# Mutational trials of a nanobody designed against Protein P-30

The target was Protein P-30 from Lithobates pipiens.

Target sequence: QDWLTFQKKHITNTRDVDCDNIMSTNLFHCKDKNTFIYSRPEPVKAICKGIIASKNVLTTSEFYLSDCNVTSRPCKYKLKKSTNKFCVTCENQAPVHFVGVGSC

Starting nanobody, numbered sequentially rather than by an antibody scheme: QVQLQESGGGLVQPGGSLRLSCAASGFTFSKYLMSWVRQAPGEGREWVSDINAVNGFTFYADSVKGRFTIARDNVKNTLYLLMDSLKSDDTAVYYCARLRRGGDIDSLEGYDHWGQGTQVTVSS

Co-folded model of the target and the binder:
């Protein structure tokens, strides 16, 4: 995927994500879980500075994370707010894939 | 031993100001998200504010936004809460708390260490 799609899927302007609402959209189709990073886009893009070829990168800093996890199918979720490091796939100096929380 | 010790509470009139401090020892303070949590008489504990370890991002409960400022000094291992424009509703015991890595900010179980608290009383 690309940086624009990564932003839509994984960057939020609030920690208090409305999980049931956002996960029901055509972007997510009620998938089991998704992690949102509460941040401006620029600090997240900077994780991949200088990385041209595809590479998984664990952040050096912690970020505010909001995790939507399904509790009742098809589309009911519980929100967990925390702080942790996360791993992204960098390509052409931008995150293009969210790999996971805490480690690569 | 992890220790958190709050100070700076007291009696203040409405509209007044206080600065709370929390001295931290026994752990690498600069690596942890720290929170202020308060407990009014007869109430449960209410999250007030938190500050991230490295980038210094701050968040505030709606009830205190614009009036309170959280800060940290990683050299002195001290967390601060500057409280301005105090109201009677701010009367509470204020606790300094350390978030466990990956802990749920909104859950008391997400915090693995607490100070003993400092009393703030706002009355006319």
């Amino acid at each position: 995927q690309d940086w624009l799609t990564f932003q839509k899927k994984h960057i939020t302007n609030t920690r208090d994500v409305d999980c049931d609402n956002i996960m029901s959209t055509n972007l997510f189709h009620c998938k089991d879980k998704n992690t949102f990073i509460y941040s401006r886009p620029e600090p997240v893009k900077a994780i991949c500075k200088g990385i041209i070829a595809s590479k998984n990168v664990l952040t050096t800093s912690e970020f505010y994370l909001s995790d939507c996890n399904v509790t009742s199918r098809p589309c009911k979720y519980k929100l967990k707010k925390s702080t942790n490091k996360f791993c992204v796939t960098c390509e052409n100096q931008a995150p293009v894939h969210f790999v996971g929380v805490g480690s690569c | 031993q992890v220790q958190l010790q709050e100070s700076g509470g007291g009696l203040v009139q409405p509209g007044g100001s206080l600065r709370l401090s929390c001295a931290a020892s026994g752990f690498t303070f600069s690596k942890y998200l720290m929170s202020w949590v308060r407990q009014a008489p007869g109430e449960g504990r209410e999250w007030v504010s938190d500050i991230n370890a490295v980038n210094g991002f701050t968040f505030y409960a709606d009830s205190v936004k614009g009036r309170f400022t959280i800060a940290r000094d990683n050299v002195k291992n001290t967390l601060y809460l500057l409280m301005d424009s105090l109201k009677s509703d701010d009367t509470a015991v204020y606790y300094c708390a350390r978030l466990r890595r990956g802990g749920d900010i909104d859950s008391l179980e997400g915090y693995d260490h607490w100070g003993q608290g400092t009393q703030v009383t706002v009355s006319s």

All structures and outcomes were computed from predicted interfaces, and none was measured.

## 1. Asn55His

Asn55His, in CDR2, gave a better predicted binder and was carried into the parent sequence. Neither asparagine nor histidine made a persistent contact with the target, so the contacts did not explain the gain.

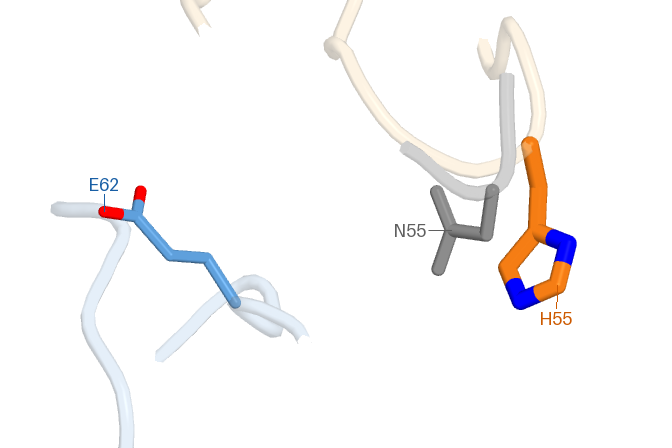
Asn55His and target Glu62, with the old side chain in gray, the new one in orange and the target in blue. Throughout, dashed lines are the polar contacts of just the one model drawn; the text follows the consensus of the predictions, so the two can differ.

## 2. Asn52Trp, Arg101Lys and Asp106Asn

Combining Asn52Trp in CDR2 with Arg101Lys and Asp106Asn in CDR3 produced a much poorer predicted binder, which was discarded. In the parent sequence, Asn52 had packed against and hydrogen-bonded to target Tyr64, while Arg101 and Asp106 formed salt bridges with target Glu62 and Lys81, respectively. The variant could not be placed reliably. Tryptophan's bulk or disturbed charge pairing may have been responsible.

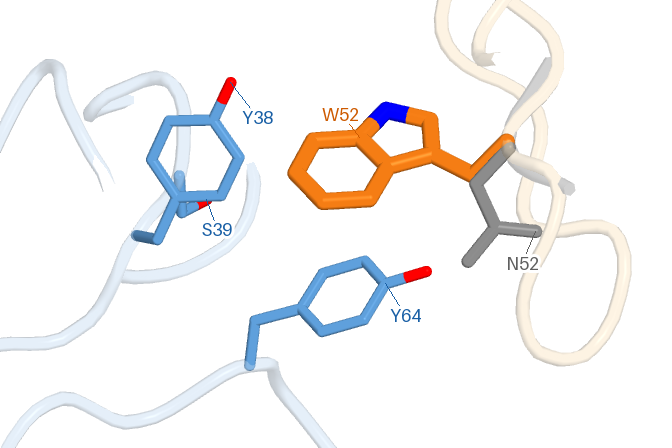
Asn52Trp with target Tyr38, Ser39 and Tyr64, the previous binder superimposed on the new pose.

## 3. Ile51Met, Asn52Phe and Gly103Lys

With Ile51Met and Asn52Phe in CDR2 and Gly103Lys in CDR3, the nanobody was a better predicted binder and became the parent sequence. Gly103 had only grazed the target, whereas Lys103 formed a salt bridge with target Glu62 and hydrogen bonds to Asn84 and the Thr83 backbone. Position 52 exchanged its contacts with target Tyr64 for aromatic packing against Tyr38, and position 51 lost a marginal contact with Tyr64.

The pose also shifted. Binder Asp50 moved its hydrogen bond from target Tyr64 to Tyr38, Phe57 left target Tyr64 for Ser39, and His55 reached target Pro43. The new charge pair and the rearranged CDR2 could both have contributed.

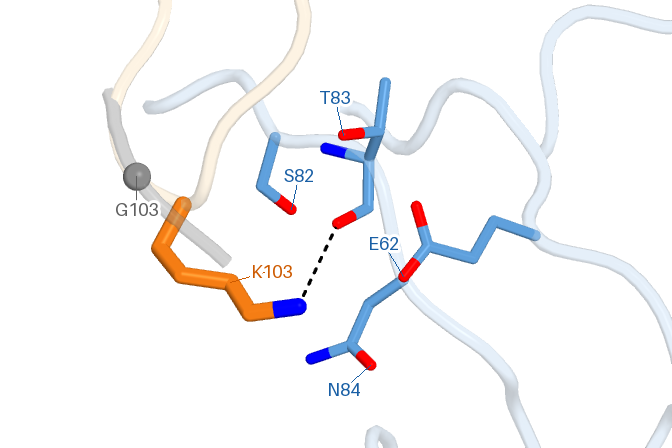
Gly103Lys with target Glu62, Ser82, Thr83 and Asn84.

## 4. Phe57Leu, Lys103His and Ser107Gln

Phe57Leu, Lys103His and Ser107Gln together made a far poorer predicted binder and were not kept. Phe57 had rested on target Ser39, Arg40 and Pro43, and Ser107 had shared a backbone hydrogen bond with target Lys81. No dependable pose emerged. Histidine, shorter than lysine and mostly neutral, probably could not sustain the salt bridge to target Glu62, although its effect was not isolated.

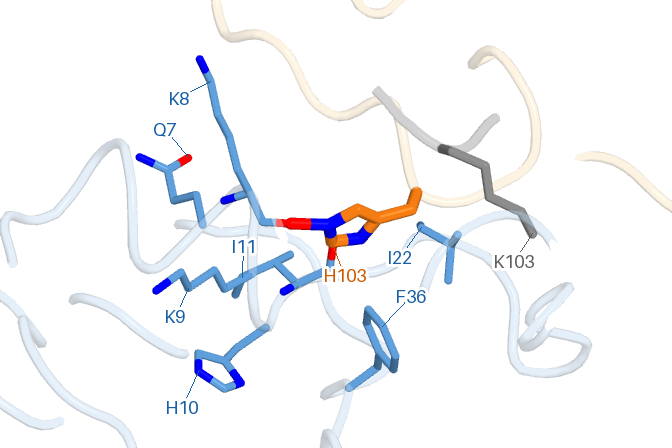
Lys103His with target Gln7 to Ile11, Ile22 and Phe36, the previous binder superimposed on the new pose.

## 5. Lys103Thr and Leu108Glu

The CDR3 pair Lys103Thr and Leu108Glu yielded a poorer predicted binder, leaving the parent sequence in place. Thr103 only brushed target Lys81 to Asn84, without lysine's salt bridge or hydrogen bonds. Position 108 had no stable contact before or after. New contacts elsewhere, including binder His55 against target Phe63, apparently did not compensate.

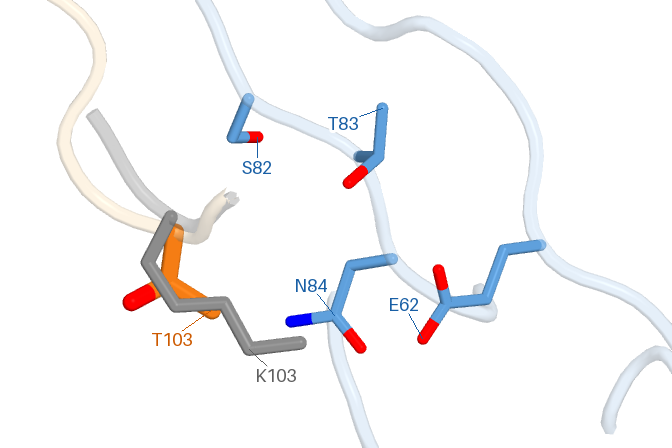
Lys103Thr with target Glu62, Ser82, Thr83 and Asn84.

## 6. Ile105Gly

Ile105Gly alone made the nanobody a much poorer predicted binder and was rejected. In CDR3, Ile105 had packed against target Lys81 and Ser82 and paired its backbone with that of Lys81. The glycine variant had no well-defined placement. Removing the branched side chain probably cost packing and loosened the segment that lay along this target strand.

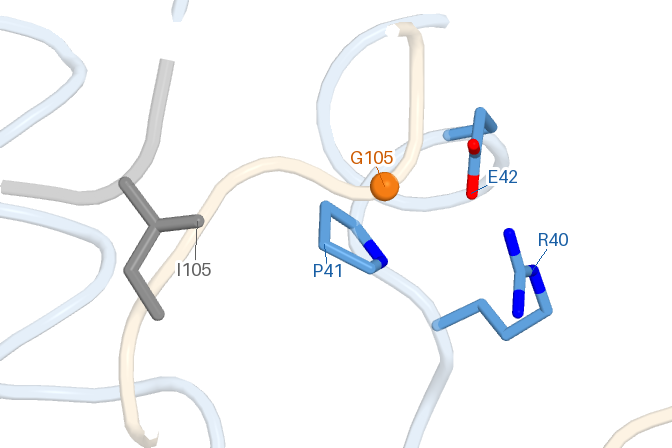
Ile105Gly with target Arg40, Pro41 and Glu42, the previous binder superimposed on the new pose.

## 7. Gly102Asp and Lys103Gly

A far poorer predicted binder resulted from Gly102Asp with Lys103Gly, and neither was retained. Gly102 had hydrogen-bonded backbone to backbone with target Thr83, but the variant's pose was too uncertain to assign contacts. Aspartate may have crowded that pairing, while the neighboring mutation removed the side chain that reached target Glu62.

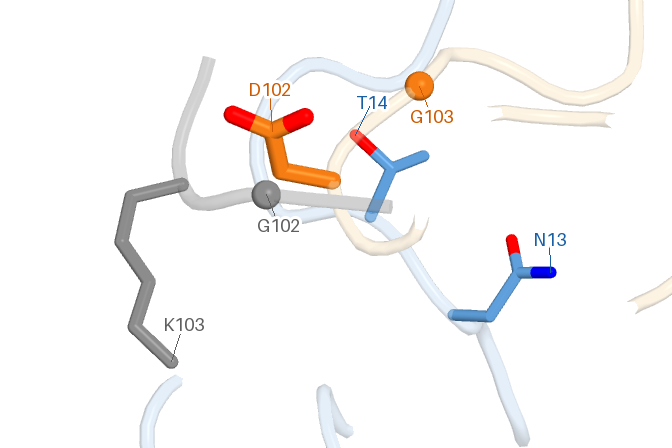
Gly102Asp and Lys103Gly with target Asn13 and Thr14, the previous binder superimposed on the new pose.

## 8. Phe59Ser, Gly102Asn and Leu108Asp

The variant carrying Phe59Ser, Gly102Asn and Leu108Asp was a much poorer predicted binder and was set aside. Phe59 in CDR2 had covered target Asn13, Tyr38, Ser39 and Arg40, whereas Leu108 had no regular partner. The new complex was not modelled with confidence. Serine may have been too small to replace the ring, or a side chain at position 102 may have disturbed the pairing with target Thr83.

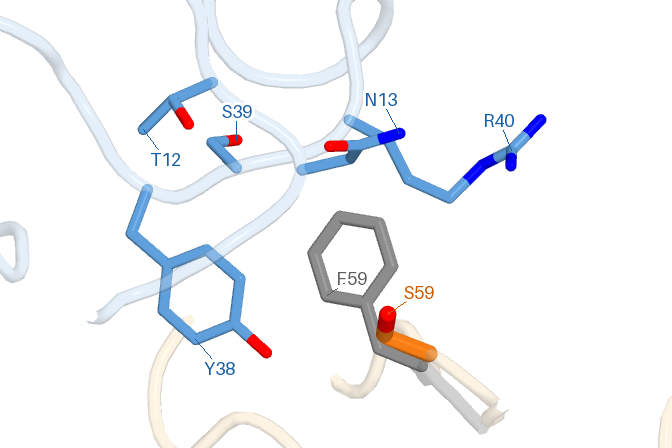
Phe59Ser with target Thr12, Asn13, Tyr38, Ser39 and Arg40.

## 9. Lys103Gly

On its own, Lys103Gly gave a far poorer predicted binder, so lysine stayed. Without the side chain that had engaged target Glu62, Thr83 and Asn84, no reliable pose was found. The starting nanobody had accommodated glycine here, which suggested that the need for lysine arose with the altered CDR2 and shifted pose.

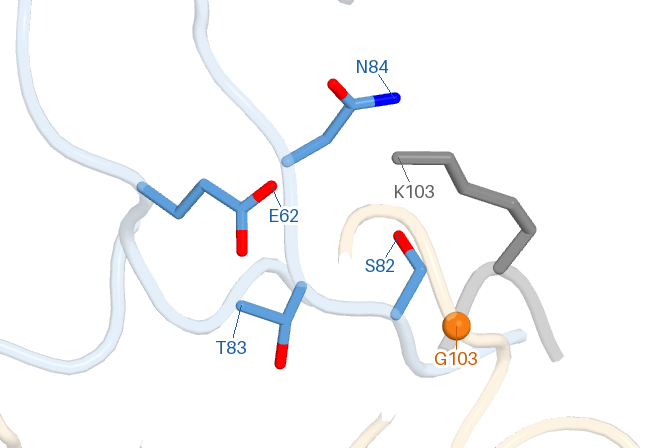
Lys103Gly with target Glu62, Ser82, Thr83 and Asn84.

## 10. His55Trp

His55Trp left the nanobody a comparable predicted binder and was not adopted. The larger ring kept histidine's contact with Pro43, in a target helix, and extended to Ala46. Binder Lys103, however, lost its hydrogen bond to target Thr83 and its packing against Asn84. Gains and losses may have cancelled.

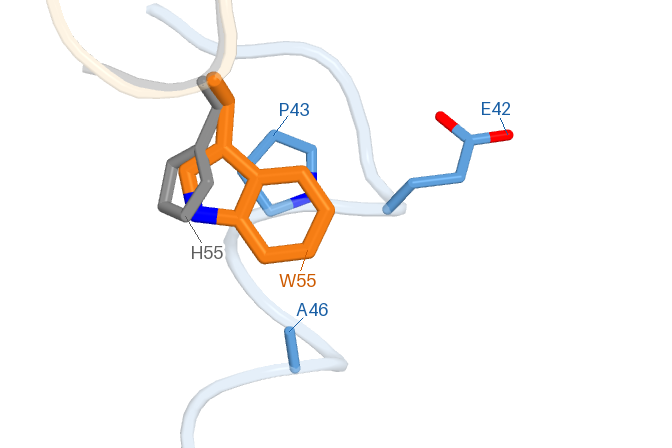
His55Trp with target Glu42, Pro43 and Ala46.

## 11. Phe52Met and Arg100Tyr

Pairing Phe52Met with Arg100Tyr led to a much poorer predicted binder, which was dropped. Phe52 had leaned on target Tyr38, while Arg100 in CDR3 had scarcely reached target Tyr64. The variant's placement was unresolved. Flexible methionine may have been a poor substitute for the ring, but the new tyrosine could equally have disrupted CDR3.

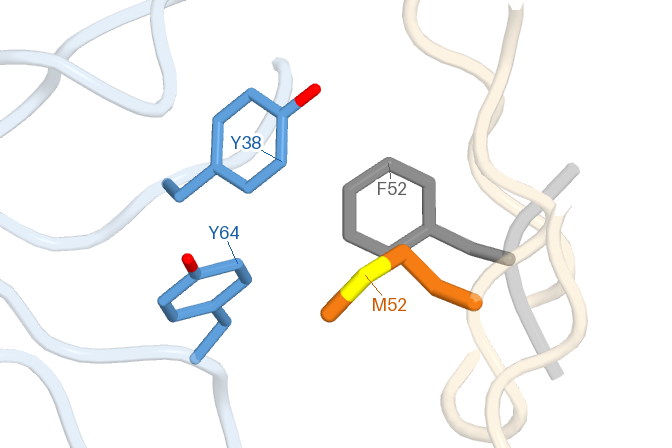
Phe52Met with target Tyr38 and Tyr64.

## 12. Val54Thr

The CDR2 mutation Val54Thr gave an essentially equivalent predicted binder, and the parent sequence stood. Valine had packed against target Ser61, which the similarly sized but polar threonine only skimmed. Binder Glu109 gained a salt bridge with target Lys81 but approached the like-charged Asp16, and binder Ile105 lost packing, plausibly leaving little net change.

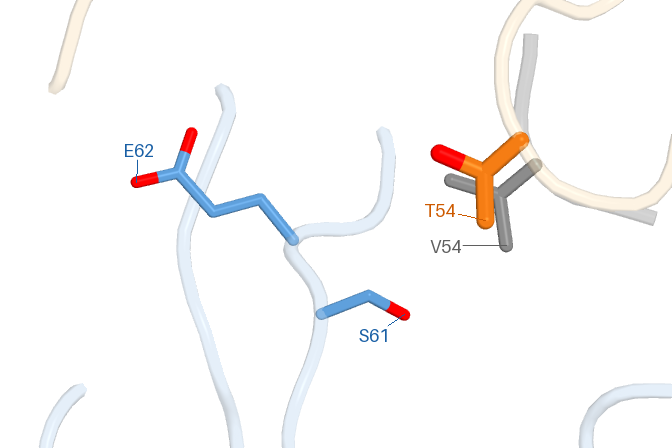
Val54Thr with target Ser61 and Glu62.

## 13. Leu33His, Gly102Asp and Asp106Asn

Leu33His, Gly102Asp and Asp106Asn jointly produced a far poorer predicted binder and were not carried forward. Leu33 in CDR1 had packed against target Tyr64, Gly102 had paired with target Thr83, and Asp106 had made only glancing contact with target Lys81. No trustworthy pose remained. Every trial replacing Gly102 fared badly, though always alongside other mutations.

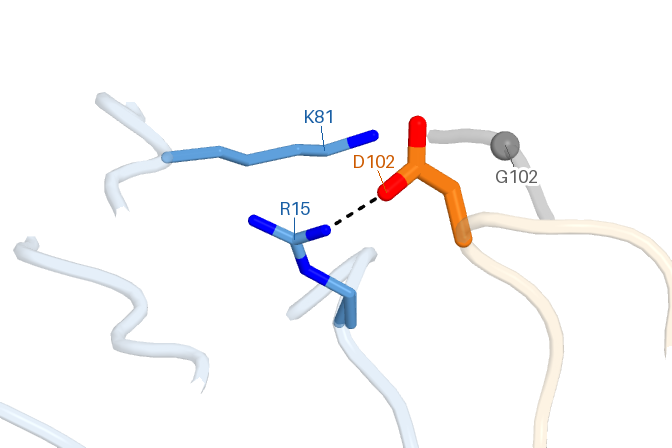
Gly102Asp with target Arg15 and Lys81, the previous binder superimposed on the new pose.

## 14. Phe57Gln and Leu108Asn

Phe57Gln with Leu108Asn made a better predicted binder, and both entered the parent sequence. Gln57 preserved phenylalanine's packing against target Ser39 and Pro43 while adding hydrogen bonds to Ser39 and the Arg40 backbone. Position 108 still lacked a stable contact, and binder Val54 lost its packing against target Ser61. The glutamine amide plausibly suited this partly polar patch, but the two mutations were not tested separately.

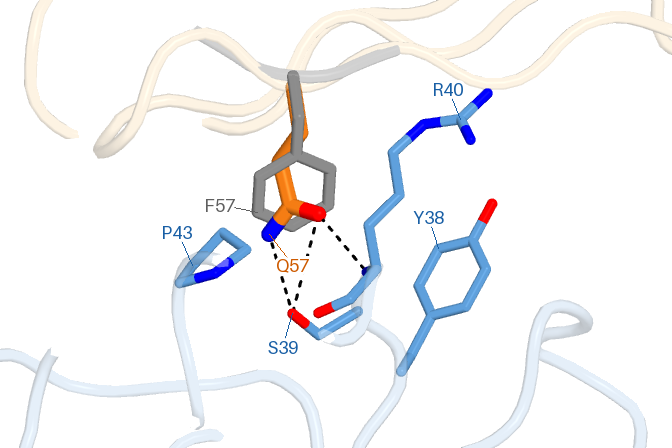
Phe57Gln with target Tyr38, Ser39, Arg40 and Pro43.

## Final design and target preferences

The best design came from trial 14 and carried Ile51Met, Asn52Phe, Asn55His, Phe57Gln, Gly103Lys and Leu108Asn. It was a far better predicted binder than the starting nanobody, with an interface modelled at moderate confidence.

Final sequence: QVQLQESGGGLVQPGGSLRLSCAASGFTFSKYLMSWVRQAPGEGREWVSDMFAVHGQTFYADSVKGRFTIARDNVKNTLYLLMDSLKSDDTAVYYCARLRRGKDIDSNEGYDHWGQGTQVTVSS

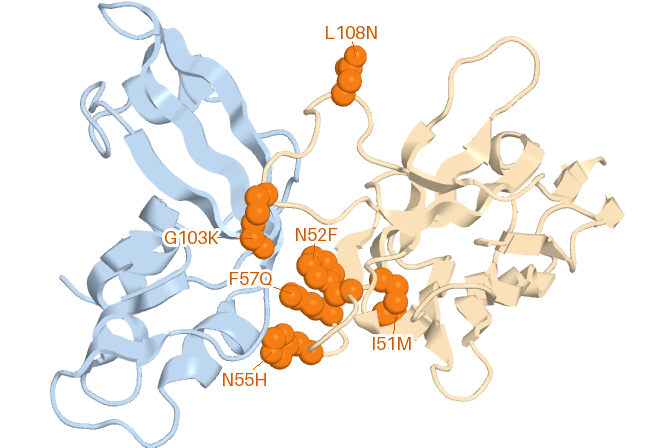
The final complex, with the target in pale blue, the binder in pale orange and side chains differing from the start as orange spheres.

The predictions favored a CDR3 that paired its backbone with target Lys81 and Thr83 and complemented nearby charges, with Arg101 and Lys103 facing target Glu62 and Asp104 facing target Lys80. Single mutations most clearly supported a long, positive side chain at binder position 103 and a hydrophobic one at 105. Support for glycine at 102 was less direct.

In CDR2, the favored design set aromatic Phe52 and Phe59 against target Tyr38, acidic Asp50 against target Arg15, and hydrogen-bonding Gln57 beside target Ser39 and Arg40, while Leu33 in CDR1 covered target Tyr64. Threonine at binder position 54 and tryptophan at 55 were tolerated without benefit. The predictions argued against truncating Lys103 or Ile105 and, from combined mutations only, against adding a side chain at 102 or removing the rings at 52 and 59.